# Fitting a nanobody to the helices of a DUF1841 protein

The surface this nanobody covers is mostly helical, with nonpolar side chains bordered by polar groups and short loops. It belongs to a DUF1841 family protein from Pelagicoccus enzymogenes, and the sequence may represent just one domain.

Target: MEENPRAKAAILEAVREQISSPESPYVGEHYKRLLDSGHDEQEVLELLGSVLAAEMWEISVQGRAFNEAQYIDRLAQLPDTSWMDEA

Starting nanobody: EVQLQASGGGLVQAGGSLRLSCAASRSISTFLLMGWYRQAPGKQRELVASILKFGITNYPDSVKGRFAISRDNAENTVYLQMNSLKPEDTAVYYCNTIDPSLKEFWGQGTQVTVSS

Predicted starting complex, target first:
């Protein structure tokens, strides 16, 4: 997907909100896991952002509900993003 | 917490137009995604229009070219313009939003009835 700088910035801003939100504790957990495994913060935010962007795009095209289980599963696979090729 | 109020439904003859409104209780500029869905009796709810934060819109083929989603940030309102209405468009229409924390908010439905 071609990146729009304003869309990317909005996605990354939403990721930062998810990291600190008690409603999405799993996002903060994977943020810490990826930092602890040696990725720098910018790379971690972009990895988390790729999962969010895919979810938003799929919902916007398919009309499906937010799929929390799949979202968590995709986060757990990071830094592997091969699931993006299966759409 | 966000409250959404959908309005503008009614009875219209085939070929006619309606504009639905979805007023939000706070700024819509913060939402990642807003959408309009419909559900006819005995059918599953389906997406009819979506708009991403920076204006990208999507429509299923069944309404593409006839329906248009738009937003007015100053009025905190999302619209669905429905043109060339068909009896098959008869349904209850719902709006929803998704905020940055991935919380979904849904409005009450508004009935659209298209007579032949």

All structures and effects on binding here are a prediction model's estimates, not measurements. Each candidate carries replacements in the nanobody and is compared with the reference, the best design so far. Numbering runs sequentially along each chain, with no antibody scheme, and CDR1, CDR2 and CDR3 are the nanobody's binding loops.

## 1. Positions 53 and 58

Problem: What happens with K to V at position 53 and N to Y at position 58, both in CDR2?

Solution: The candidate ranks far worse, with no reliable binding pose. In the reference, K53 touches target A10, while N58 hydrogen-bonds to target S60 and rests against V61. Valine has less reach than lysine, and tyrosine lacks asparagine's compact amide, so either could be responsible.

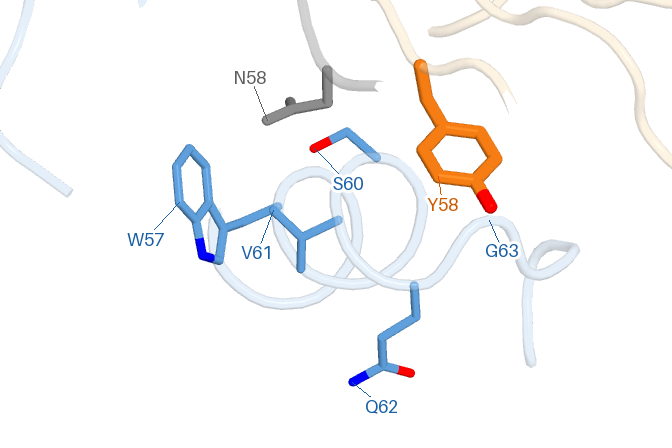
N to Y at position 58 near target W57, S60 and V61, with the old side chain gray, the new one orange and the target blue. Each close-up shows one of several predicted models, with close polar atoms joined by dashes; the description keeps to bonds found in a majority of the models.

## 2. Positions 50 and 58

Problem: How does CDR2 take S to E at position 50 with N to T at position 58?

Solution: Predicted binding is far weaker, and the complex cannot be placed with confidence. Both original residues hydrogen-bond to target S60, with nanobody S50 reaching its backbone. A longer, charged glutamate and a shorter, branched threonine may not reproduce that geometry.

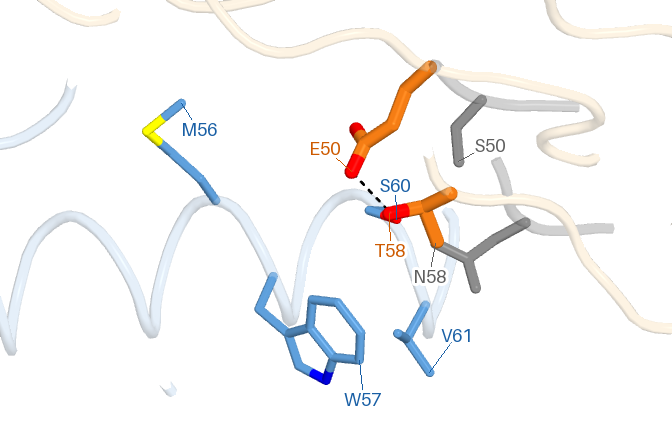
S to E at position 50 and N to T at position 58, near target M56, W57, S60 and V61.

## 3. Positions 98 and 102

Problem: What follows from I to N at position 98 and L to I at position 102, in CDR3?

Solution: This pair ranks far lower and yields no dependable pose. Nanobody I98 originally touches target M56 and I59, and L102 sits among target L52, M56, F66 and Y71. Asparagine brings polarity to this oily patch and isoleucine moves a branch toward the backbone, and either might spoil the fit.

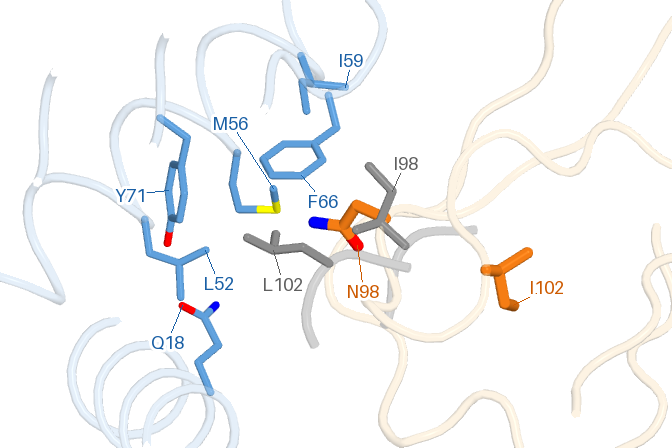
I to N at position 98 and L to I at position 102, overlaid on the reference pose near target L52, M56, I59 and F66.

## 4. Positions 52 and 102

Problem: What about L to F at position 52 in CDR2 and L to Y at position 102 in CDR3?

Solution: Predicted affinity is far lower, and the pose is uncertain. Nanobody L52 lies against target M56, W57 and S60 in the reference. A rigid ring may fit poorly there, or tyrosine's hydroxyl may be unwelcome in the nonpolar site around position 102.

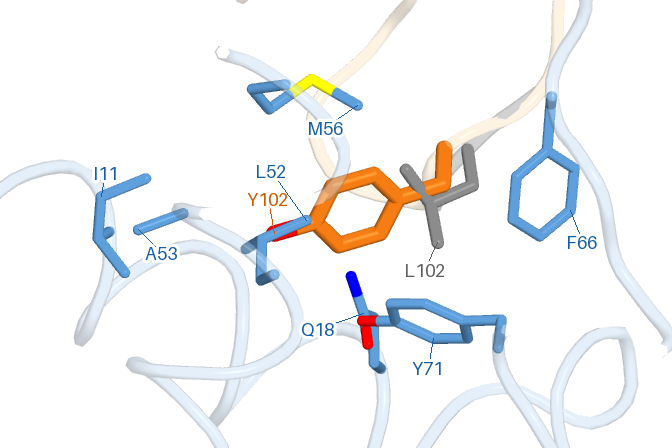
L to Y at position 102, overlaid on the reference pose near target L52, M56, F66 and Y71.

## 5. Positions 52 and 54

Problem: How does CDR2 respond to L to P at position 52 and F to S at position 54?

Solution: The design ranks far worse, without a trustworthy pose. Serine gives up the ring that covers target R6, A7 and A10. Proline removes leucine's reach toward target M56 and W57 and constrains the backbone. Both plausibly cost nonpolar contact.

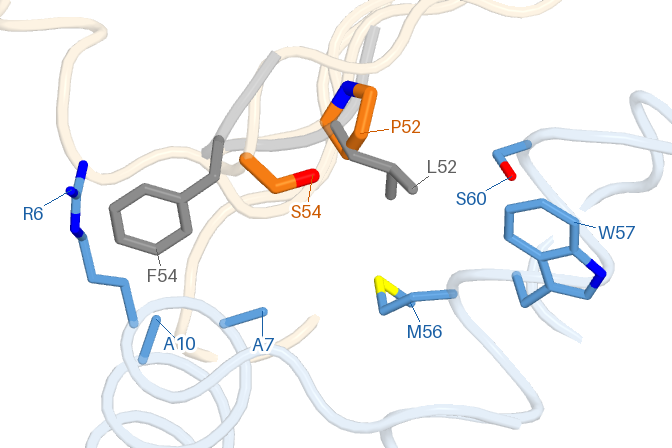
L to P at position 52 and F to S at position 54, overlaid on the reference pose near target A7, A10, M56 and W57.

## 6. Positions 30 and 33

Problem: What comes of T to S at position 30 and L to I at position 33, in CDR1?

Solution: The candidate ranks far better and becomes the reference, so both replacements carry forward. Position 30 has no consistent target contact before or after. Position 33 shifts from target I59 and S60 to M56 and I59, an all-nonpolar setting that should suit isoleucine.

Nanobody E104 also gains target A65, while nanobody L52 loses target W57, and I98 and L102 lose target M56. These mixed changes do not explain so large a gain, and neither replacement can be credited alone.

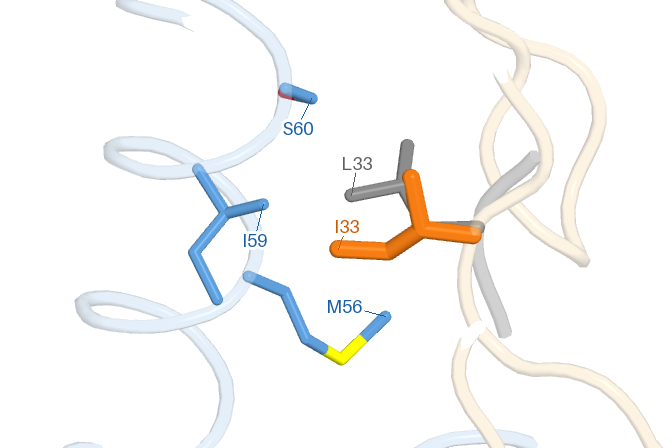
L to I at position 33, near target M56, I59 and S60.

## 7. Position 58

Problem: What does N to Y at position 58 do by itself?

Solution: Predicted binding is far weaker. In this reference, N58 touches target W57, S60 and V61 and hydrogen-bonds to S60. Tyrosine stays against target S60 and V61 but loses W57 and the hydrogen bond. Its hydroxyl probably sits too far out to stand in for the amide.

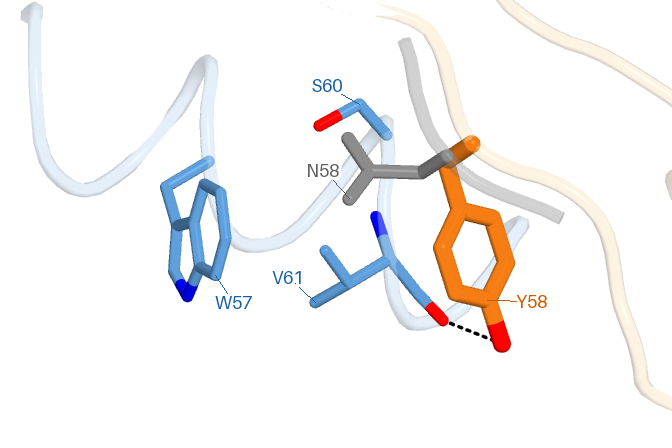
N to Y at position 58, near target W57, S60 and V61.

## 8. Positions 32 and 98

Problem: How do L to Y at position 32 in CDR1 and I to Y at position 98 in CDR3 fare?

Solution: Together they rank far lower. Y32 keeps target A14 and M56, trades target L52 for A10, and hydrogen-bonds to the A10 backbone. Y98 adds target F66 to I59. However, nanobody P100 loses target A14 and E104 loses target A65, suggesting that the added bulk displaces CDR3.

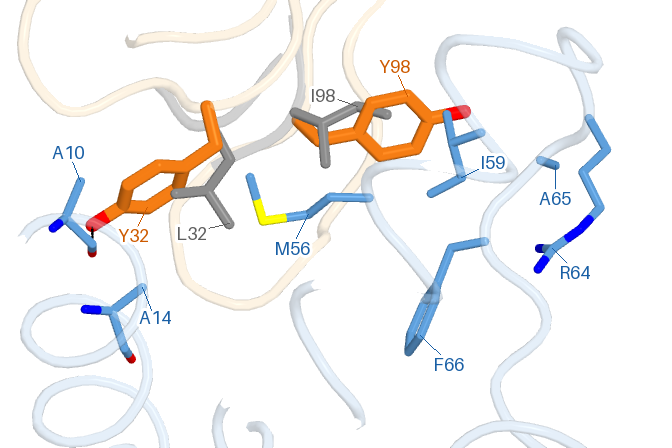
L to Y at position 32 and I to Y at position 98, near target A10, A14, M56, I59 and F66.

## 9. Positions 52 and 103

Problem: What is the effect of L to M at position 52 in CDR2 and K to R at position 103 in CDR3?

Solution: Predicted affinity is far lower. Methionine adds target W57 to leucine's M56 and S60. Arginine forms a salt bridge with target E23, which lysine only grazes in this reference, and nanobody S50 gains a hydrogen bond to target S60. These apparent gains leave the result unexplained.

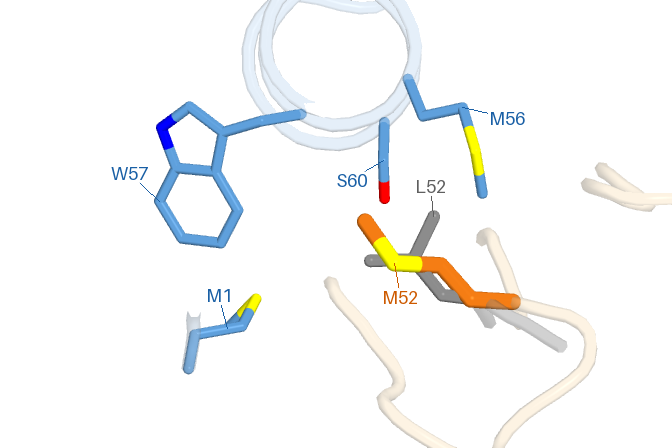
L to M at position 52, near target M56, W57 and S60.

## 10. Positions 54 and 58

Problem: Where do F to D at position 54 and N to Y at position 58 leave the design?

Solution: It ranks far worse, with no credible pose. F54 lies against target A7 and I11 in the reference, a poor setting for a charged aspartate. But tyrosine at 58 is already costly alone, so aspartate's share is unknown.

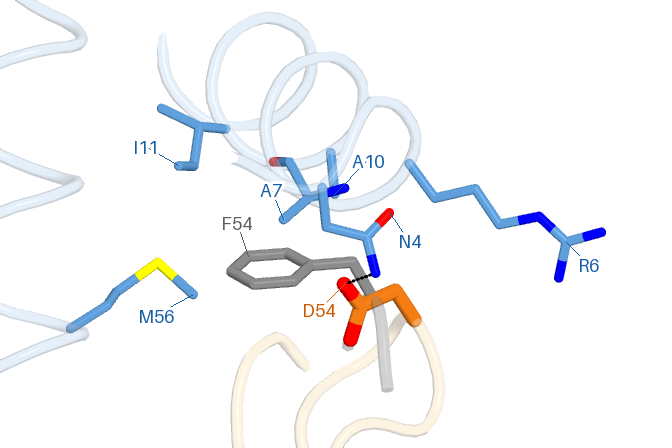
F to D at position 54, near target A7, A10, I11 and M56.

## 11. Positions 52 and 102

Problem: What happens with L to I at position 52 and L to E at position 102?

Solution: Predicted binding is far weaker, and the pose is unresolved. Glutamate would put a charge among target L52, F66 and Y71, where shedding its water is probably expensive. Isoleucine's different branching could also disturb the fit against target M56 and S60.

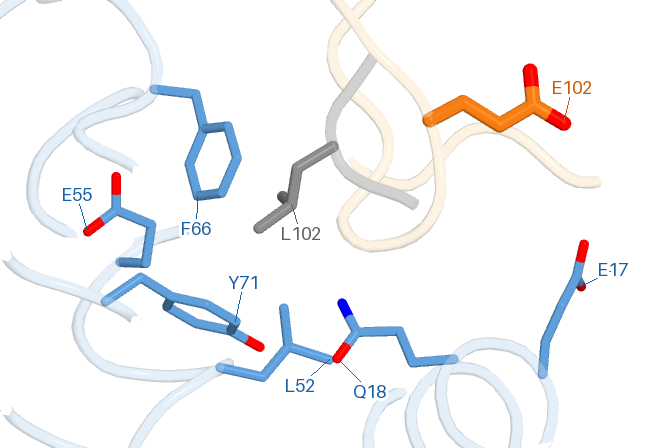
L to E at position 102, overlaid on the reference pose near target L52, E55, F66 and Y71.

## 12. Position 50

Problem: How does S to G at position 50, in CDR2, affect the design?

Solution: It ranks far lower, and no convincing pose emerges. Glycine removes the hydroxyl that can hydrogen-bond to the backbone of target S60, and it makes the chain more flexible. Since this is the only replacement, the small serine appears important.

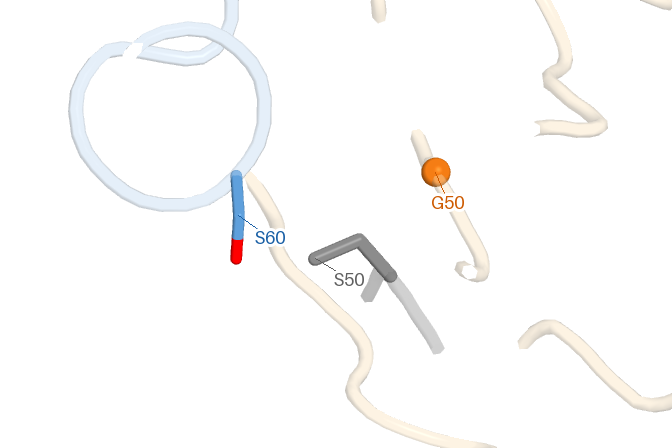
S to G at position 50, near target S60.

## 13. Position 101

Problem: What does S to V at position 101, in CDR3, bring?

Solution: Predicted affinity is higher, and this candidate becomes the reference. Serine hydrogen-bonds to target S21, whereas valine rests against target Q18. A compact nonpolar contact may be worth more here than a hydrogen bond that water could also supply.

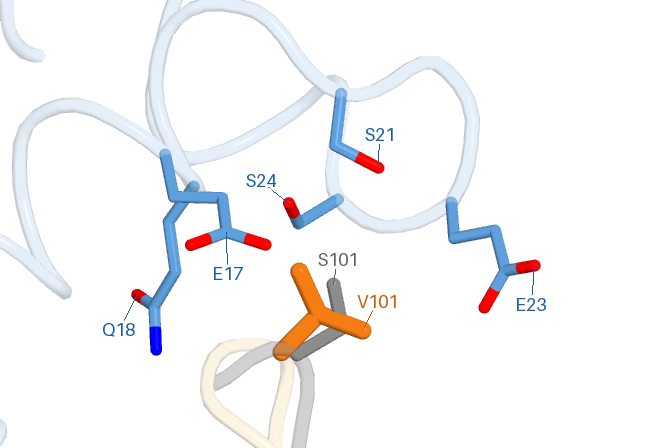
S to V at position 101, near target Q18 and S21.

## 14. Position 58

Problem: With V101 in place, what does N to Y at position 58 do?

Solution: The candidate ranks far worse. Tyrosine retains only target V61, giving up W57, S60 and the hydrogen bond. As in candidate 7, the ring seems unable to match asparagine's fit.

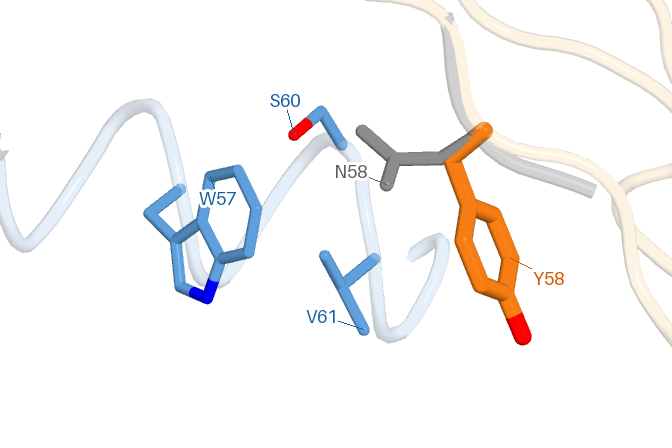
N to Y at position 58, near target W57, S60 and V61.

## 15. Positions 32 and 102

Problem: What results from L to F at position 32 and L to V at position 102?

Solution: Predicted binding is far weaker. F32 adds target A10 and I11 to A14 and M56, but the shorter V102 keeps only target F66, losing L52 and Y71. Target M56 gains nanobody I98 and loses nanobody L52. Nanobody K53 loses a salt bridge to target E13, and N58 loses target W57. Crowding at 32 and underfilling at 102 are both plausible causes.

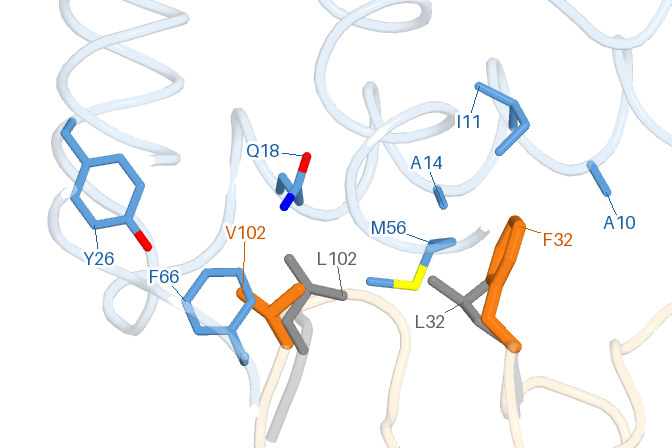
L to F at position 32 and L to V at position 102, near target A10, I11, A14, M56 and F66.

## 16. Positions 32 and 101

Problem: How does L to F at position 32 combine with V to L at position 101?

Solution: The pair ranks far lower. F32 adds target A10, and L101 extends from target Q18 to E17 and S21. Yet nanobody K53 again loses its salt bridge to target E13, and N58 loses target W57. Both candidates with F32 share these losses, hinting that the ring shifts CDR2.

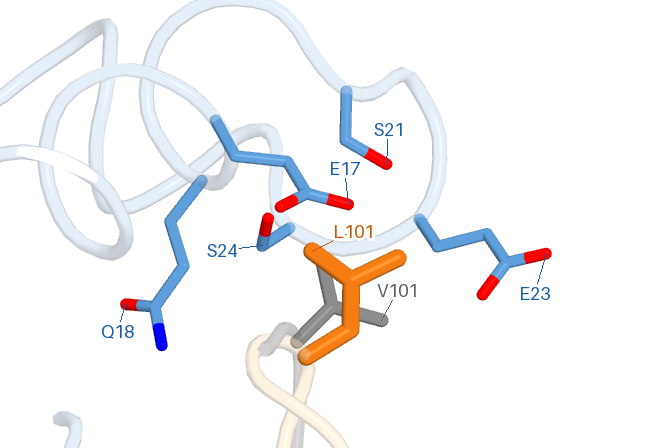
V to L at position 101, near target E17, Q18 and S21.

## 17. Positions 32 and 102

Problem: What about L to V at position 32 with L to F at position 102?

Solution: This candidate ranks better and becomes the reference. V32 keeps target M56 and releases A14. F102 retains target L52, F66 and Y71 and adds E55, M56 and I59, while nanobody I98 loses target I59. The ring probably fills this largely nonpolar site more completely, perhaps helped by the smaller valine, though neither replacement is tested alone.

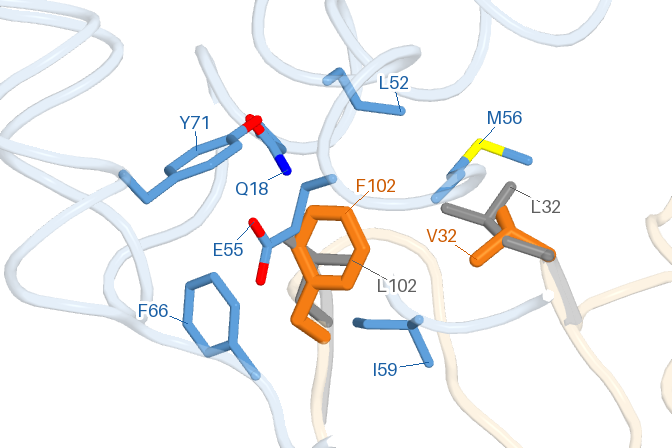
L to V at position 32 and L to F at position 102, near target L52, E55, M56, I59, F66 and Y71.

## 18. Position 100

Problem: What follows from P to K at position 100, in CDR3?

Solution: Predicted affinity is lower. Like proline, lysine touches target A14 and E17 and hydrogen-bonds through its backbone to target Q18. It adds salt bridges to target E13 and E17, and nanobody I98 regains target I59, but K53 loses its own bridge to E13. The lysines may compete, and the loop may miss proline's rigidity.

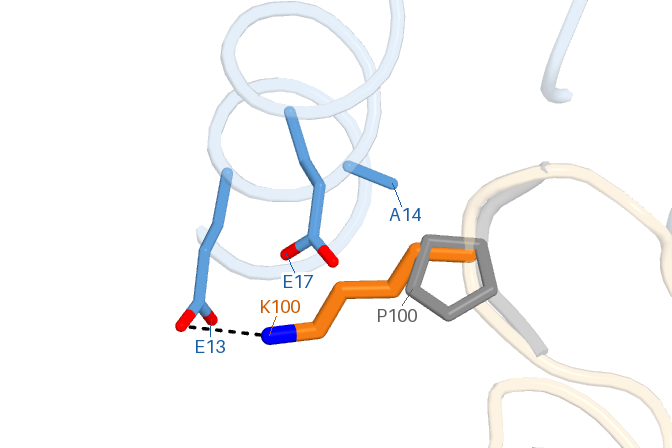
P to K at position 100, near target E13, A14 and E17.

## What this target wants

Candidate 17 is the best design overall, ranking far better than the start with a confidently predicted interface. It carries T to S at position 30, L to V at 32, L to I at 33, S to V at 101 and L to F at 102.

Final nanobody: EVQLQASGGGLVQAGGSLRLSCAASRSISSFVIMGWYRQAPGKQRELVASILKFGITNYPDSVKGRFAISRDNAENTVYLQMNSLKPEDTAVYYCNTIDPVFKEFWGQGTQVTVSS

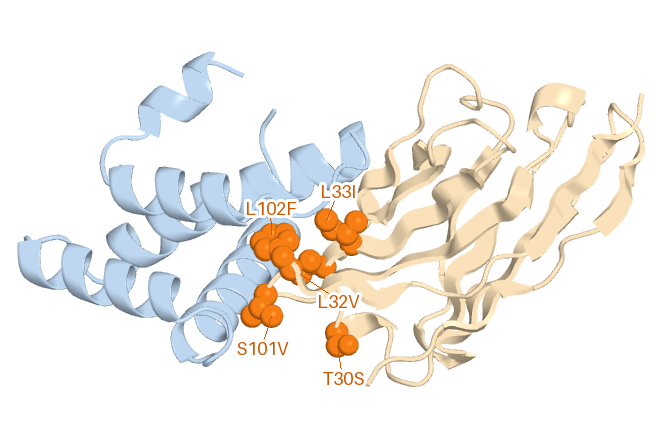
The final complex, with the target pale blue, the nanobody pale orange and the side chains that differ from the start as orange spheres.

The predictions favor nonpolar side chains around target M56 and I59: compact V32 and I33, with F102 reaching onward to target L52, F66 and Y71. They also favor keeping F54 against target A7 and I11, P100 against target A14 and E17, and V101 beside target Q18.

Target S60 appears to need small polar partners, nanobody S50 and N58, with nanobody L52 alongside. Around the edges, K53 and K103 pair with target E13 and E23, E104 hydrogen-bonds to the backbone of target F66, and framework Y37 and L47 cover target G63.

The clearest things to avoid are glycine at 50, tyrosine at 58 and, less severely, lysine at 100. Rings at 32, substitutes for leucine at 52, and charges at 54 or 102 also rank poorly, though only in combinations. Extra contacts alone do not earn a higher rank, and the predictions favor side chains that fill the nonpolar patch while preserving the hydrogen bonds to target S60.